# Mutations in a nanobody directed at Pusillimonas ferredoxin

The nanobody covered a surface of Pusillimonas ferredoxin built from a helical stretch, the loop that follows it and a segment near the C-terminus. Leucines and prolines lay there among histidines, aspartates and other polar residues. All structures and effects on binding described here were inferred by computation, and none was observed experimentally.

Target sequence: MAFVVTESCIACKYTDCVSVCPMECFFEGPNFMVINPDECIDCSICVGQCPVGAIVEASEIAPDQAHFVQLNRDLSHDPRWKRITQAKPPLPEHEVWAAAKNKLHLLKQQIET

Starting nanobody sequence: QVQLVQSGGGLVQAGGSLRLSCAASVRIGRVSWMGWYRQAPGKQRELVADIDSEGRASYADSGKGRFTISRDNAKNTVYLQMNRLKPEDTAVYYCHAWISGRFPLLAWGQGTQVTVSS

In silico complex, binder last:
Amino acid sequence: MAFVVTESCIACKYTDCVSVCPMECFFEGPNFMVINPDECIDCSICVGQCPVGAIVEASEIAPDQAHFVQLNRDLSHDPRWKRITQAKPPLPEHEVWAAAKNKLHLLKQQIET
Amino acid sequence: QVQLVQSGGGLVQAGGSLRLSCAASVRIGRVSWMGWYRQAPGKQRELVADIDSEGRASYADSGKGRFTISRDNAKNTVYLQMNRLKPEDTAVYYCHAWISGRFPLLAWGQGTQVTVSS
Repeated sequence: MAFVVTESCIACKYTDCVSVCPMECFFEGPNFMVINPDECIDCSICVGQCPVGAIVEASEIAPDQAHFVQLNRDLSHDPRWKRITQAKPPLPEHEVWAAAKNKLHLLKQQIET
Repeated sequence: QVQLVQSGGGLVQAGGSLRLSCAASVRIGRVSWMGWYRQAPGKQRELVADIDSEGRASYADSGKGRFTISRDNAKNTVYLQMNRLKPEDTAVYYCHAWISGRFPLLAWGQGTQVTVSS
């Protein structure tokens, strides 16, 4: 029933969605964001805020995006991923990646050391 | 540290078959899904197939009906059987795995070349 951040967010990270979440259930990594499904109240307010339509209801997720359900759950509990409540500028190359597909290999899980 | 060990690529004539293997090198306990992407020269990397811990497989249209993915949970190994290969299947095939846990990890193999001659 929760909402899920899917592939379109990778390498873009627009963050327009985070400030409208009443449960503040977004967590950020270097080039992606996730929703903690256990904190989500299914209000759907965030869906319309995403310029690339990355946020979908888990029950409506396309088969080729289905593994983002587990990805959102796992990464929202990863101690390297921090809660985000205030919008930030999108990543510098967001226009290059906004329409791109097959971006899973670009996902960064932590800041490079 | 998790590493993915790929095997099984090579050169094959059109119409032939290959079986790719990908094994996690350590006991990880929490592998949620594994699968393959591929990348042909000058093209974007694309999903080929993946399989979750319960054995549910997903296939891209390009290989549907010709490719079969299977998983041996005891060995944390996934297999991709590729039948009726075509020259357009020529690509570097990359194994991937999602390992759940306190520090989840999306691991990628080094890639293996598959070349299908006509």

Residues are numbered sequentially along each chain, without an antibody numbering scheme. Every mutation was made in the nanobody, and each step was compared with the incumbent, the best design up to that point.

## Step 1: Ser32Phe and Trp98Leu

Ser32 in CDR1 only grazed the target's Gln70, whereas Trp98 in CDR3 lay against target Leu71, Asp74, Leu75 and Gln109 and hydrogen-bonded to Asp74. The double mutant was predicted to bind far more weakly and could not be placed reliably on the target. Losing the broad indole ring was a plausible cause, although added bulk at position 32 may have contributed.

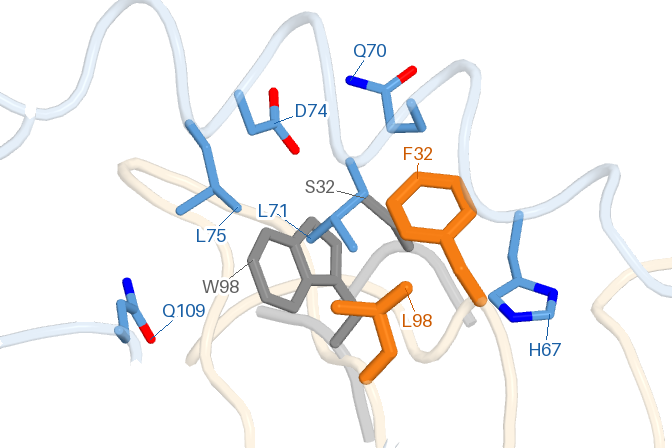
Trp98Leu and Ser32Phe near target Gln70, Leu71, Asp74 and Leu75, with old side chains in gray, new ones in orange and target residues in blue. Each close-up shows one of several predicted models, with close polar atoms joined by dashes; the discussion ignores those that don't recur across predictions.

## Step 2: Asp50Thr and Leu106His

Asp50 in CDR2 hydrogen-bonded to the target's His67. Leu106 in CDR3 rested on target Leu104, and its backbone bonded to Gln109. Together the mutations were expected to hurt badly, and no dependable complex emerged. Threonine may have been too short to reach His67, or histidine a poor partner for leucine.

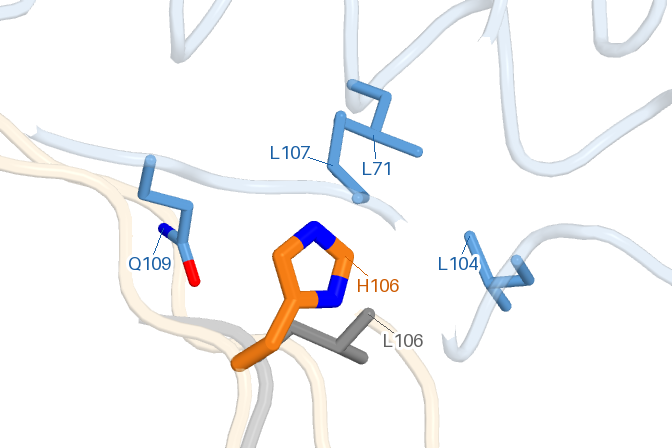
Leu106His, overlaid on the earlier design's pose, near target Leu71, Leu104, Leu107 and Gln109.

## Step 3: Leu106Gln

Leu106, the neighbor of target Leu104 and Gln109, was changed alone. Glutamine was predicted to weaken binding sharply, leaving the binding mode uncertain. Since either residue could supply the backbone hydrogen bond, the likely cost was a polar amide replacing a leucine-to-leucine contact.

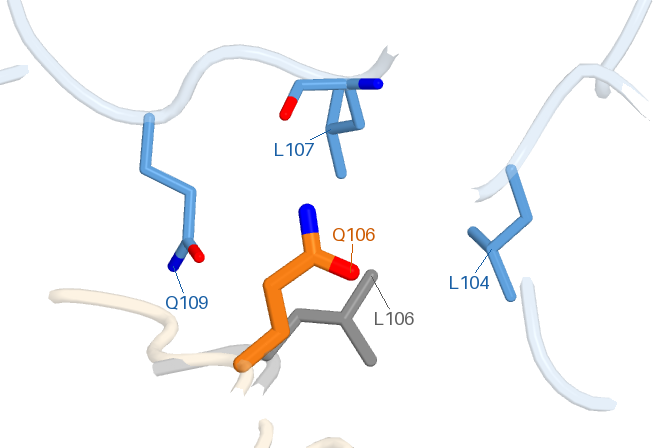
Leu106Gln, overlaid on the earlier design's pose, beside target Leu104, Leu107 and Gln109.

## Step 4: Phe103Trp and Pro104His

In CDR3, Phe103 lay on the target's Pro79 and Arg80. The nanobody's Pro104 touched target Asp74 and Asp78 and made backbone hydrogen bonds to Arg80 and Gln109. Predicted binding was much weaker with this pair, and the model found no convincing placement. Removing proline may have loosened the loop, though the larger ring at position 103 could also have interfered.

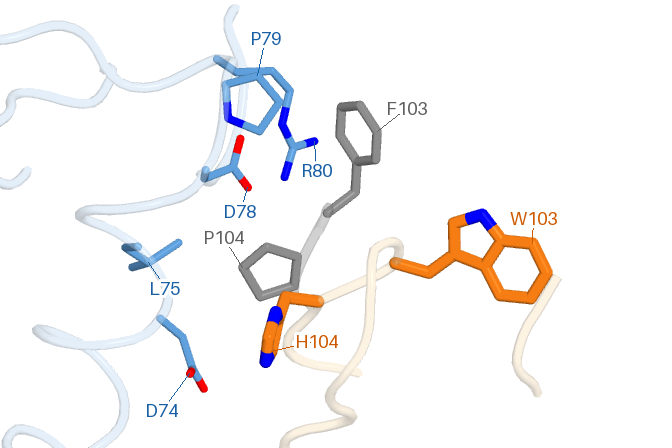
Pro104His and Phe103Trp near target Asp74, Asp78, Pro79 and Arg80.

## Step 5: Trp33His and Ser100His

Trp33 in CDR1 leaned on target His67, and Ser100 in CDR3 hydrogen-bonded to target Asp74. The two histidines were expected to hurt greatly. With no trustworthy structure, the shrinking of a packing surface could not be separated from the replacement of a compact hydroxyl by a ring.

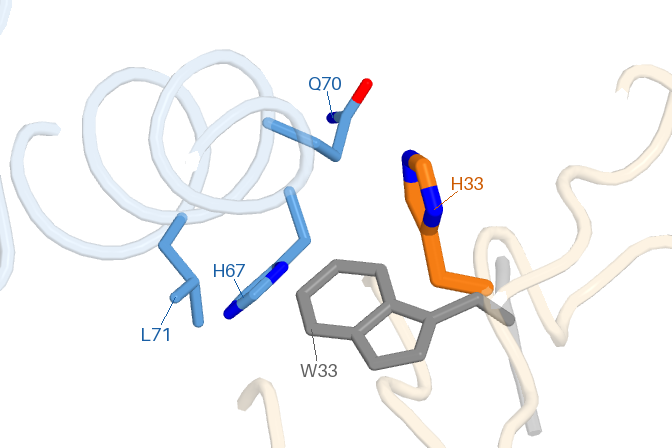
Trp33His beside target His67, Gln70 and Leu71.

## Step 6: Asp50His and Phe103Tyr

Asp50 had bonded to the target's His67, and Phe103 had covered its Pro79 and Arg80. This variant was predicted to bind more tightly and became the incumbent.

His50 kept the hydrogen bond, packed against target His67 and also bonded to the backbone of Pro63. Tyr103 retained the phenylalanine's partners. The nanobody's Leu47 and Ser58 gained contact with target Asp64 and Pro63, respectively, while its Pro104 lost the bond to Arg80. The new contacts clustered around position 50, suggesting a closer fit there, but neither mutation was tested alone.

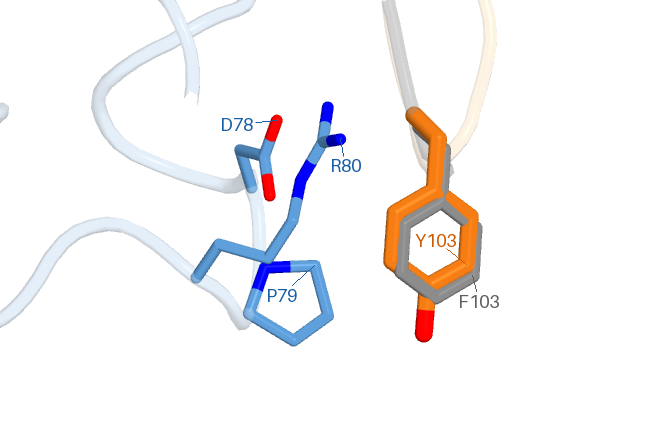
Phe103Tyr beside target Asp78, Pro79 and Arg80.

## Step 7: Arg102Lys and Leu106Tyr

Arg102 in CDR3 touched target Pro79, and Leu106 still met target Leu104 and Gln109. The mutations were predicted to weaken binding greatly.

Both new residues kept those contacts, and the nanobody's Pro104 regained its bond to target Arg80. However, nanobody Trp33 lost a hydrogen bond to the target's His67 backbone and contact with its Leu104, and Ser58 left target Pro63. The bulkier tyrosine may have shifted the nanobody, although lysine's share was unknown.

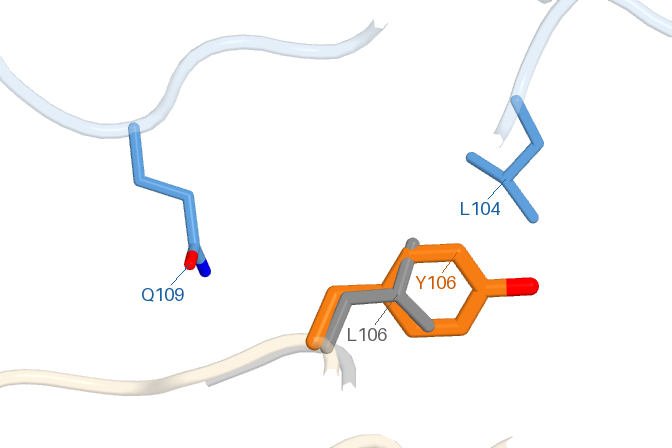
Leu106Tyr next to target Leu104 and Gln109.

## Step 8: Ser32Tyr and Ser58Ile

Ser32 lay at the fringe of target Gln70, while Ser58 in CDR2 touched target Pro63 and bonded to its backbone. The variant was expected to bind far more weakly, and its orientation could not be established. As in step 1, an aromatic ring at position 32 accompanied the loss, hinting at limited room there.

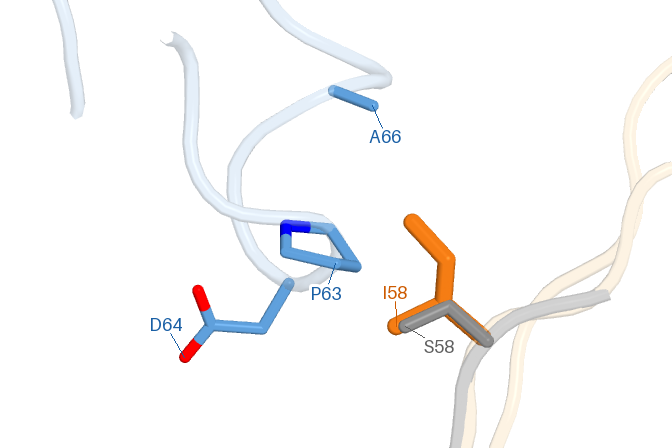
Ser58Ile, overlaid on the earlier design's pose, near target Pro63, Asp64 and Ala66.

## Step 9: His50Gln and Ser58Tyr

His50 packed against and bonded to target His67, and both it and Ser58 bonded to the backbone of target Pro63. Changing the two was expected to help, and the result became the incumbent.

Gln50 preserved both kinds of contact with target His67, and Tyr58 spread over target Pro63 and Asp64. The bonds to Pro63 disappeared, as did the contact of nanobody Leu47 with Asp64. Broader packing may have outweighed these losses, though the credit could not be divided.

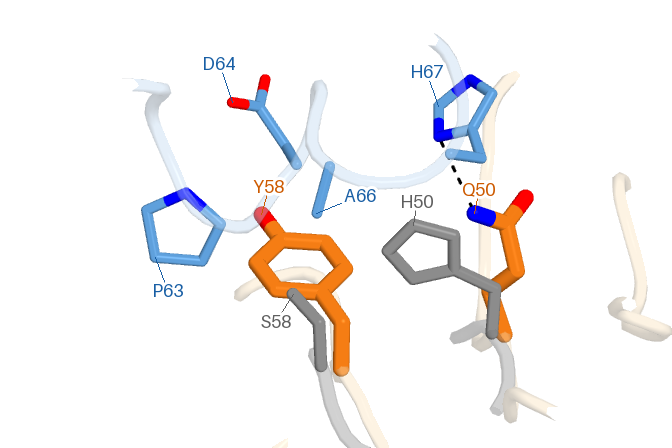
His50Gln and Ser58Tyr with target Pro63, Asp64, Ala66 and His67.

## Step 10: Arg56Thr

Arg56 in CDR2 had no persistent contact with the target. Threonine left predicted binding essentially unchanged and was not retained. It made no lasting contact either, consistent with a position outside the interface.

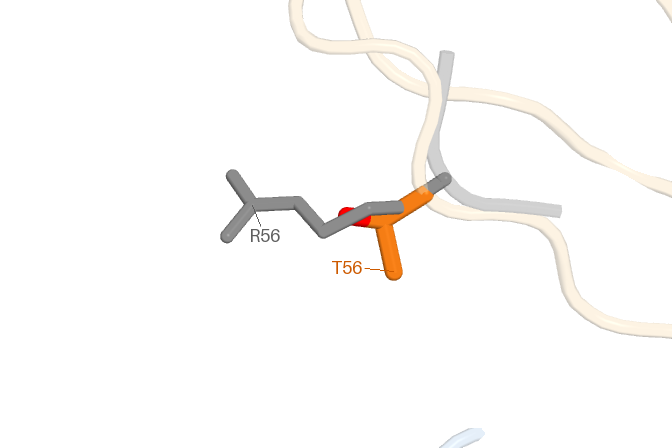
Arg56Thr, with no target residue near enough to be drawn.

## Step 11: Tyr58Phe and Leu106Arg

Tyr58 covered target Pro63 and Asp64, and Leu106 sat against target Leu104 with its backbone bonded to Gln109. These mutations were expected to hurt severely, and no reliable pose was obtained. Phenylalanine removed only a hydroxyl, so a charge beside the target's leucine was the likelier cause, in line with step 3.

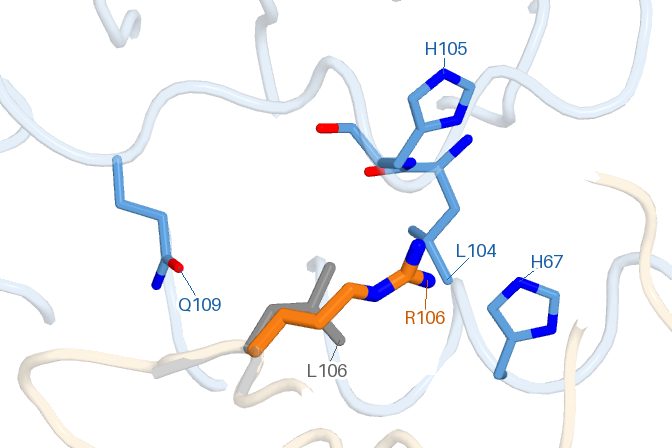
Leu106Arg, overlaid on the earlier design's pose, near target His67, Leu104, His105 and Gln109.

## Step 12: Gln50Thr and Pro104Ile

Gln50 engaged target His67, while the nanobody's Pro104 nestled against target Asp74, Leu75 and Asp78 and bonded through its backbone to Gln109. Much weaker binding was predicted, without a well-defined complex. Threonine at position 50 and removal of this proline had each featured in an earlier large loss, so both remained suspect.

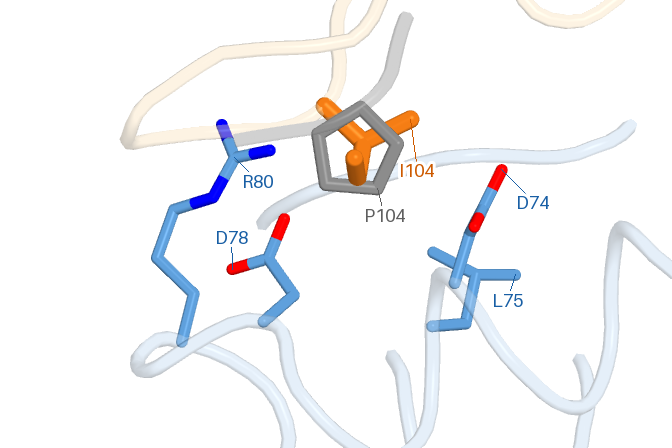
Pro104Ile among target Asp74, Leu75, Asp78 and Arg80.

## Step 13: Tyr58Ile

Tyr58, lying over target Pro63 and Asp64, was replaced alone. The change was expected neither to help nor to hurt, and tyrosine stayed. Isoleucine covered the same residues, suggesting that nonpolar bulk sufficed without a ring. This also pointed toward Ser32Tyr as the problem in step 8, albeit in a different background.

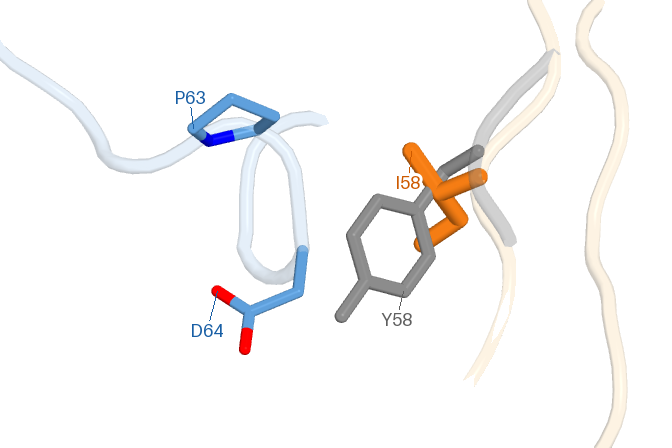
Tyr58Ile against target Pro63 and Asp64.

## Step 14: Trp98Leu

In the incumbent, Trp98 spanned target Leu71, Asp74 and Leu75 and hydrogen-bonded to Asp74. With leucine there, the nanobody was predicted to bind more weakly.

Leu98 touched target Gln70 and Leu71 but no longer reached Asp74 or Leu75. Nanobody Trp33, Leu47 and Gln50 gained contacts with target Ala66, Asp64 and the Pro63 backbone, respectively. These apparently could not replace an indole, which offers both a wide nonpolar face and a hydrogen-bond donor.

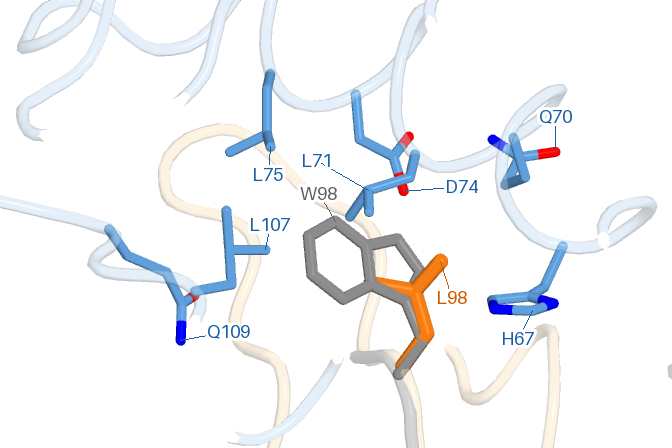
Trp98Leu near target Gln70, Leu71, Asp74 and Leu75.

## Step 15: Tyr58Gly and Tyr103Arg

Tyr58 rested on target Pro63 and Asp64, and Tyr103 on target Pro79 and Arg80. Replacing both was predicted to weaken binding substantially.

Gly58 made no stable contact, Arg103 pressed its positive charge close to the target's Arg80, and nanobody Ser100 lost its bond to target Asp74. Lost packing and charge repulsion may both have contributed.

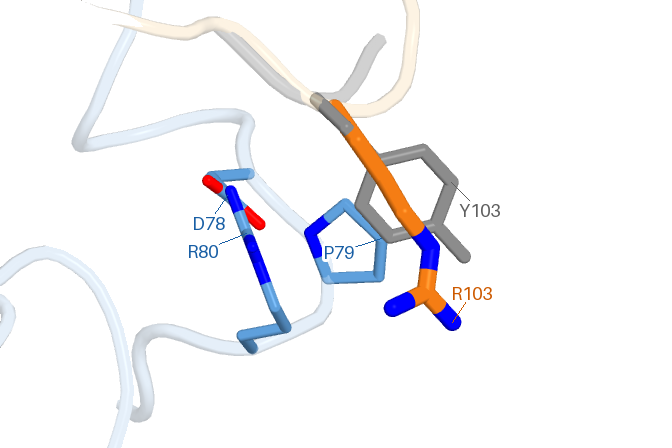
Tyr103Arg beside target Asp78, Pro79 and Arg80.

## Step 16: His96Trp

His96, at the base of CDR3, scarcely reached the target's Leu104. Tryptophan was predicted to strengthen binding, and this variant became the incumbent.

Trp96 bridged target His67 and Leu104, probably filling space that histidine had left open. Nearby, nanobody Trp33 gained contact with target Ala66, Gln50 bonded to the backbone of target Asp64, and Leu106 reached target Leu107.

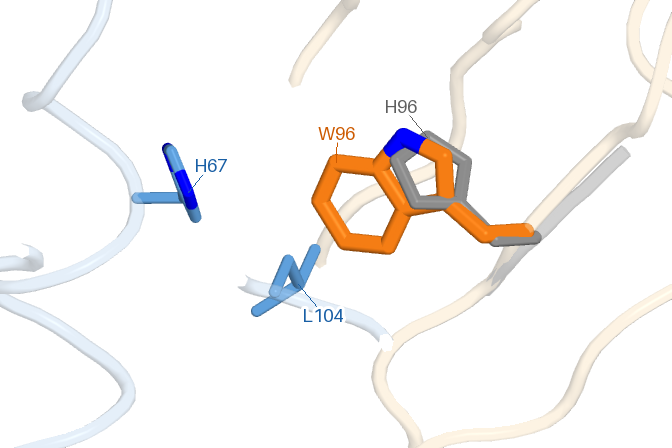
His96Trp with target His67 and Leu104.

## Step 17: Arg102His and Tyr103Glu

The nanobody's Arg102 and Tyr103 both touched target Pro79, and Tyr103 also lay on Arg80. The pair made little difference to predicted binding and was not carried forward.

His102 held no steady contact. Glu103 formed a salt bridge with target Arg80 and a hydrogen bond to Gln109, but came close to the like-charged Asp78. That repulsion and the lost packing may have offset the new polar bonds.

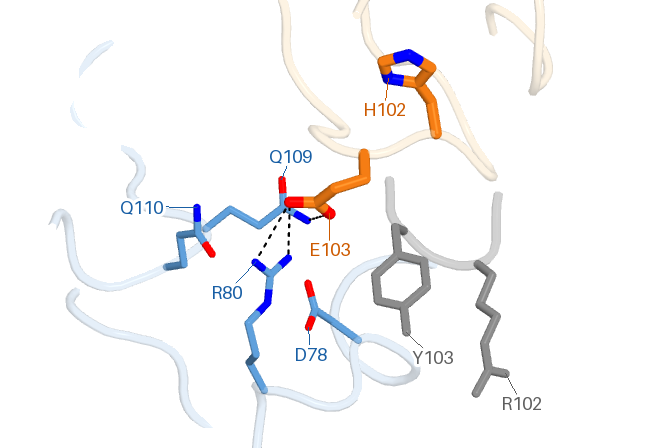
Tyr103Glu and Arg102His, with the old binder overlaid on the new pose, near target Asp78, Arg80, Gln109 and Gln110.

## Step 18: Trp33Phe and Tyr58Ser

Trp33 contacted target Ala66 and His67, and Tyr58 contacted target Pro63 and Asp64. The smaller side chains were expected to hurt.

Phe33 kept its partners and added target Gln70. Ser58 touched target Pro63 and bonded to its backbone but missed Asp64, and nanobody Gln50 switched its backbone partner from Asp64 to Pro63. Weaker engagement of Asp64 or the smaller ring could have been responsible, but the contacts did not settle which.

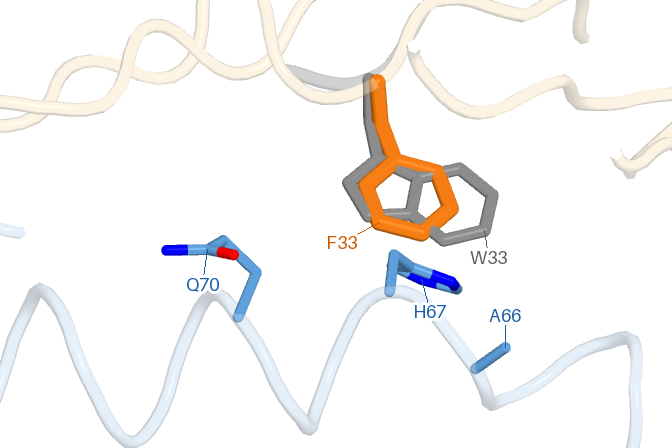
Trp33Phe beside target Ala66, His67 and Gln70.

## Step 19: Gln50Asp and Trp96His

Gln50 bonded to target His67 and the Asp64 backbone, and both it and Trp96 packed on His67, with Trp96 also reaching target Leu104. Restoring the starting residues was predicted to weaken binding greatly and gave no credible complex. Loss of the packing around His67 probably contributed, though it did not explain why the starting design could be placed with these same residues.

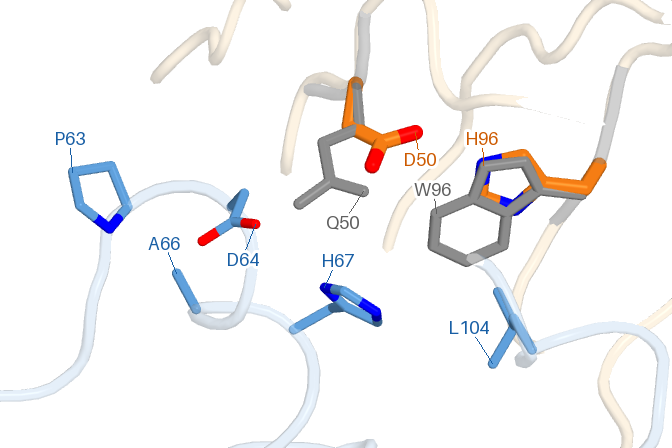
Gln50Asp and Trp96His, overlaid on the earlier design's pose, near target Pro63, Asp64, His67 and Leu104.

## The design carrying Asp50Gln, Ser58Tyr, His96Trp and Phe103Tyr

The incumbent from step 16 was the best design overall. Its interface was modelled with confidence, and it was predicted to bind far more tightly than the starting nanobody.

Final sequence: QVQLVQSGGGLVQAGGSLRLSCAASVRIGRVSWMGWYRQAPGKQRELVAQIDSEGRAYYADSGKGRFTISRDNAKNTVYLQMNRLKPEDTAVYYCWAWISGRYPLLAWGQGTQVTVSS

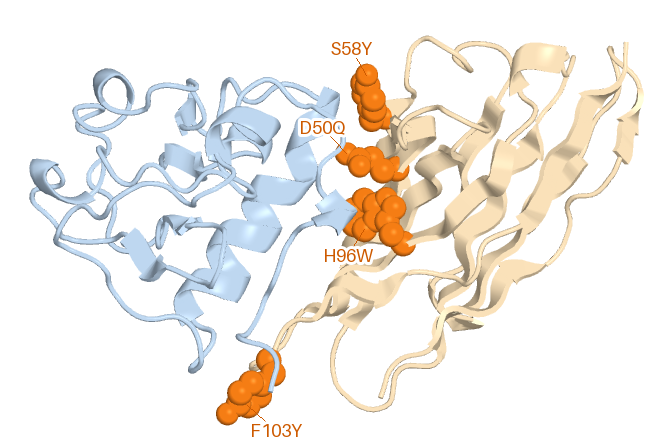
The whole final complex, with the target in pale blue, the nanobody in pale orange and side chains that differ from the start as orange spheres.

## What the predictions favored on this surface

The predictions favored large side chains around the target's His67 and Leu104. Tryptophan at nanobody position 96 joined the two, Trp33 covered Ala66 and His67, and glutamine at position 50 combined packing with hydrogen bonding. Leucine was preferred at position 106, against target Leu104 and Leu107, where every variant with a polar, charged or aromatic replacement was predicted to bind much more weakly. The unmutated framework residues Tyr37, Arg45, Leu47 and Trp108 lined target Asn102, Leu104 and His105.

The target's Leu71, Asp74 and Leu75 favored tryptophan over leucine at position 98. Ser100 also bonded to Asp74, and the nanobody's Pro104 lay alongside, although neither was changed alone. Target Pro63 and Asp64 accepted tyrosine or isoleucine at position 58. Near target Arg80, position 103 accommodated phenylalanine or tyrosine, or glutamate when paired with His102.

Beyond preserving Trp98 and Leu106, the predictions argued against aromatic rings at position 32, threonine at 50, shrinking Trp33 or Tyr58 substantially, replacing Pro104 and placing a positive charge beside target Arg80. These last cautions were less certain, because each rested on mutations made in pairs.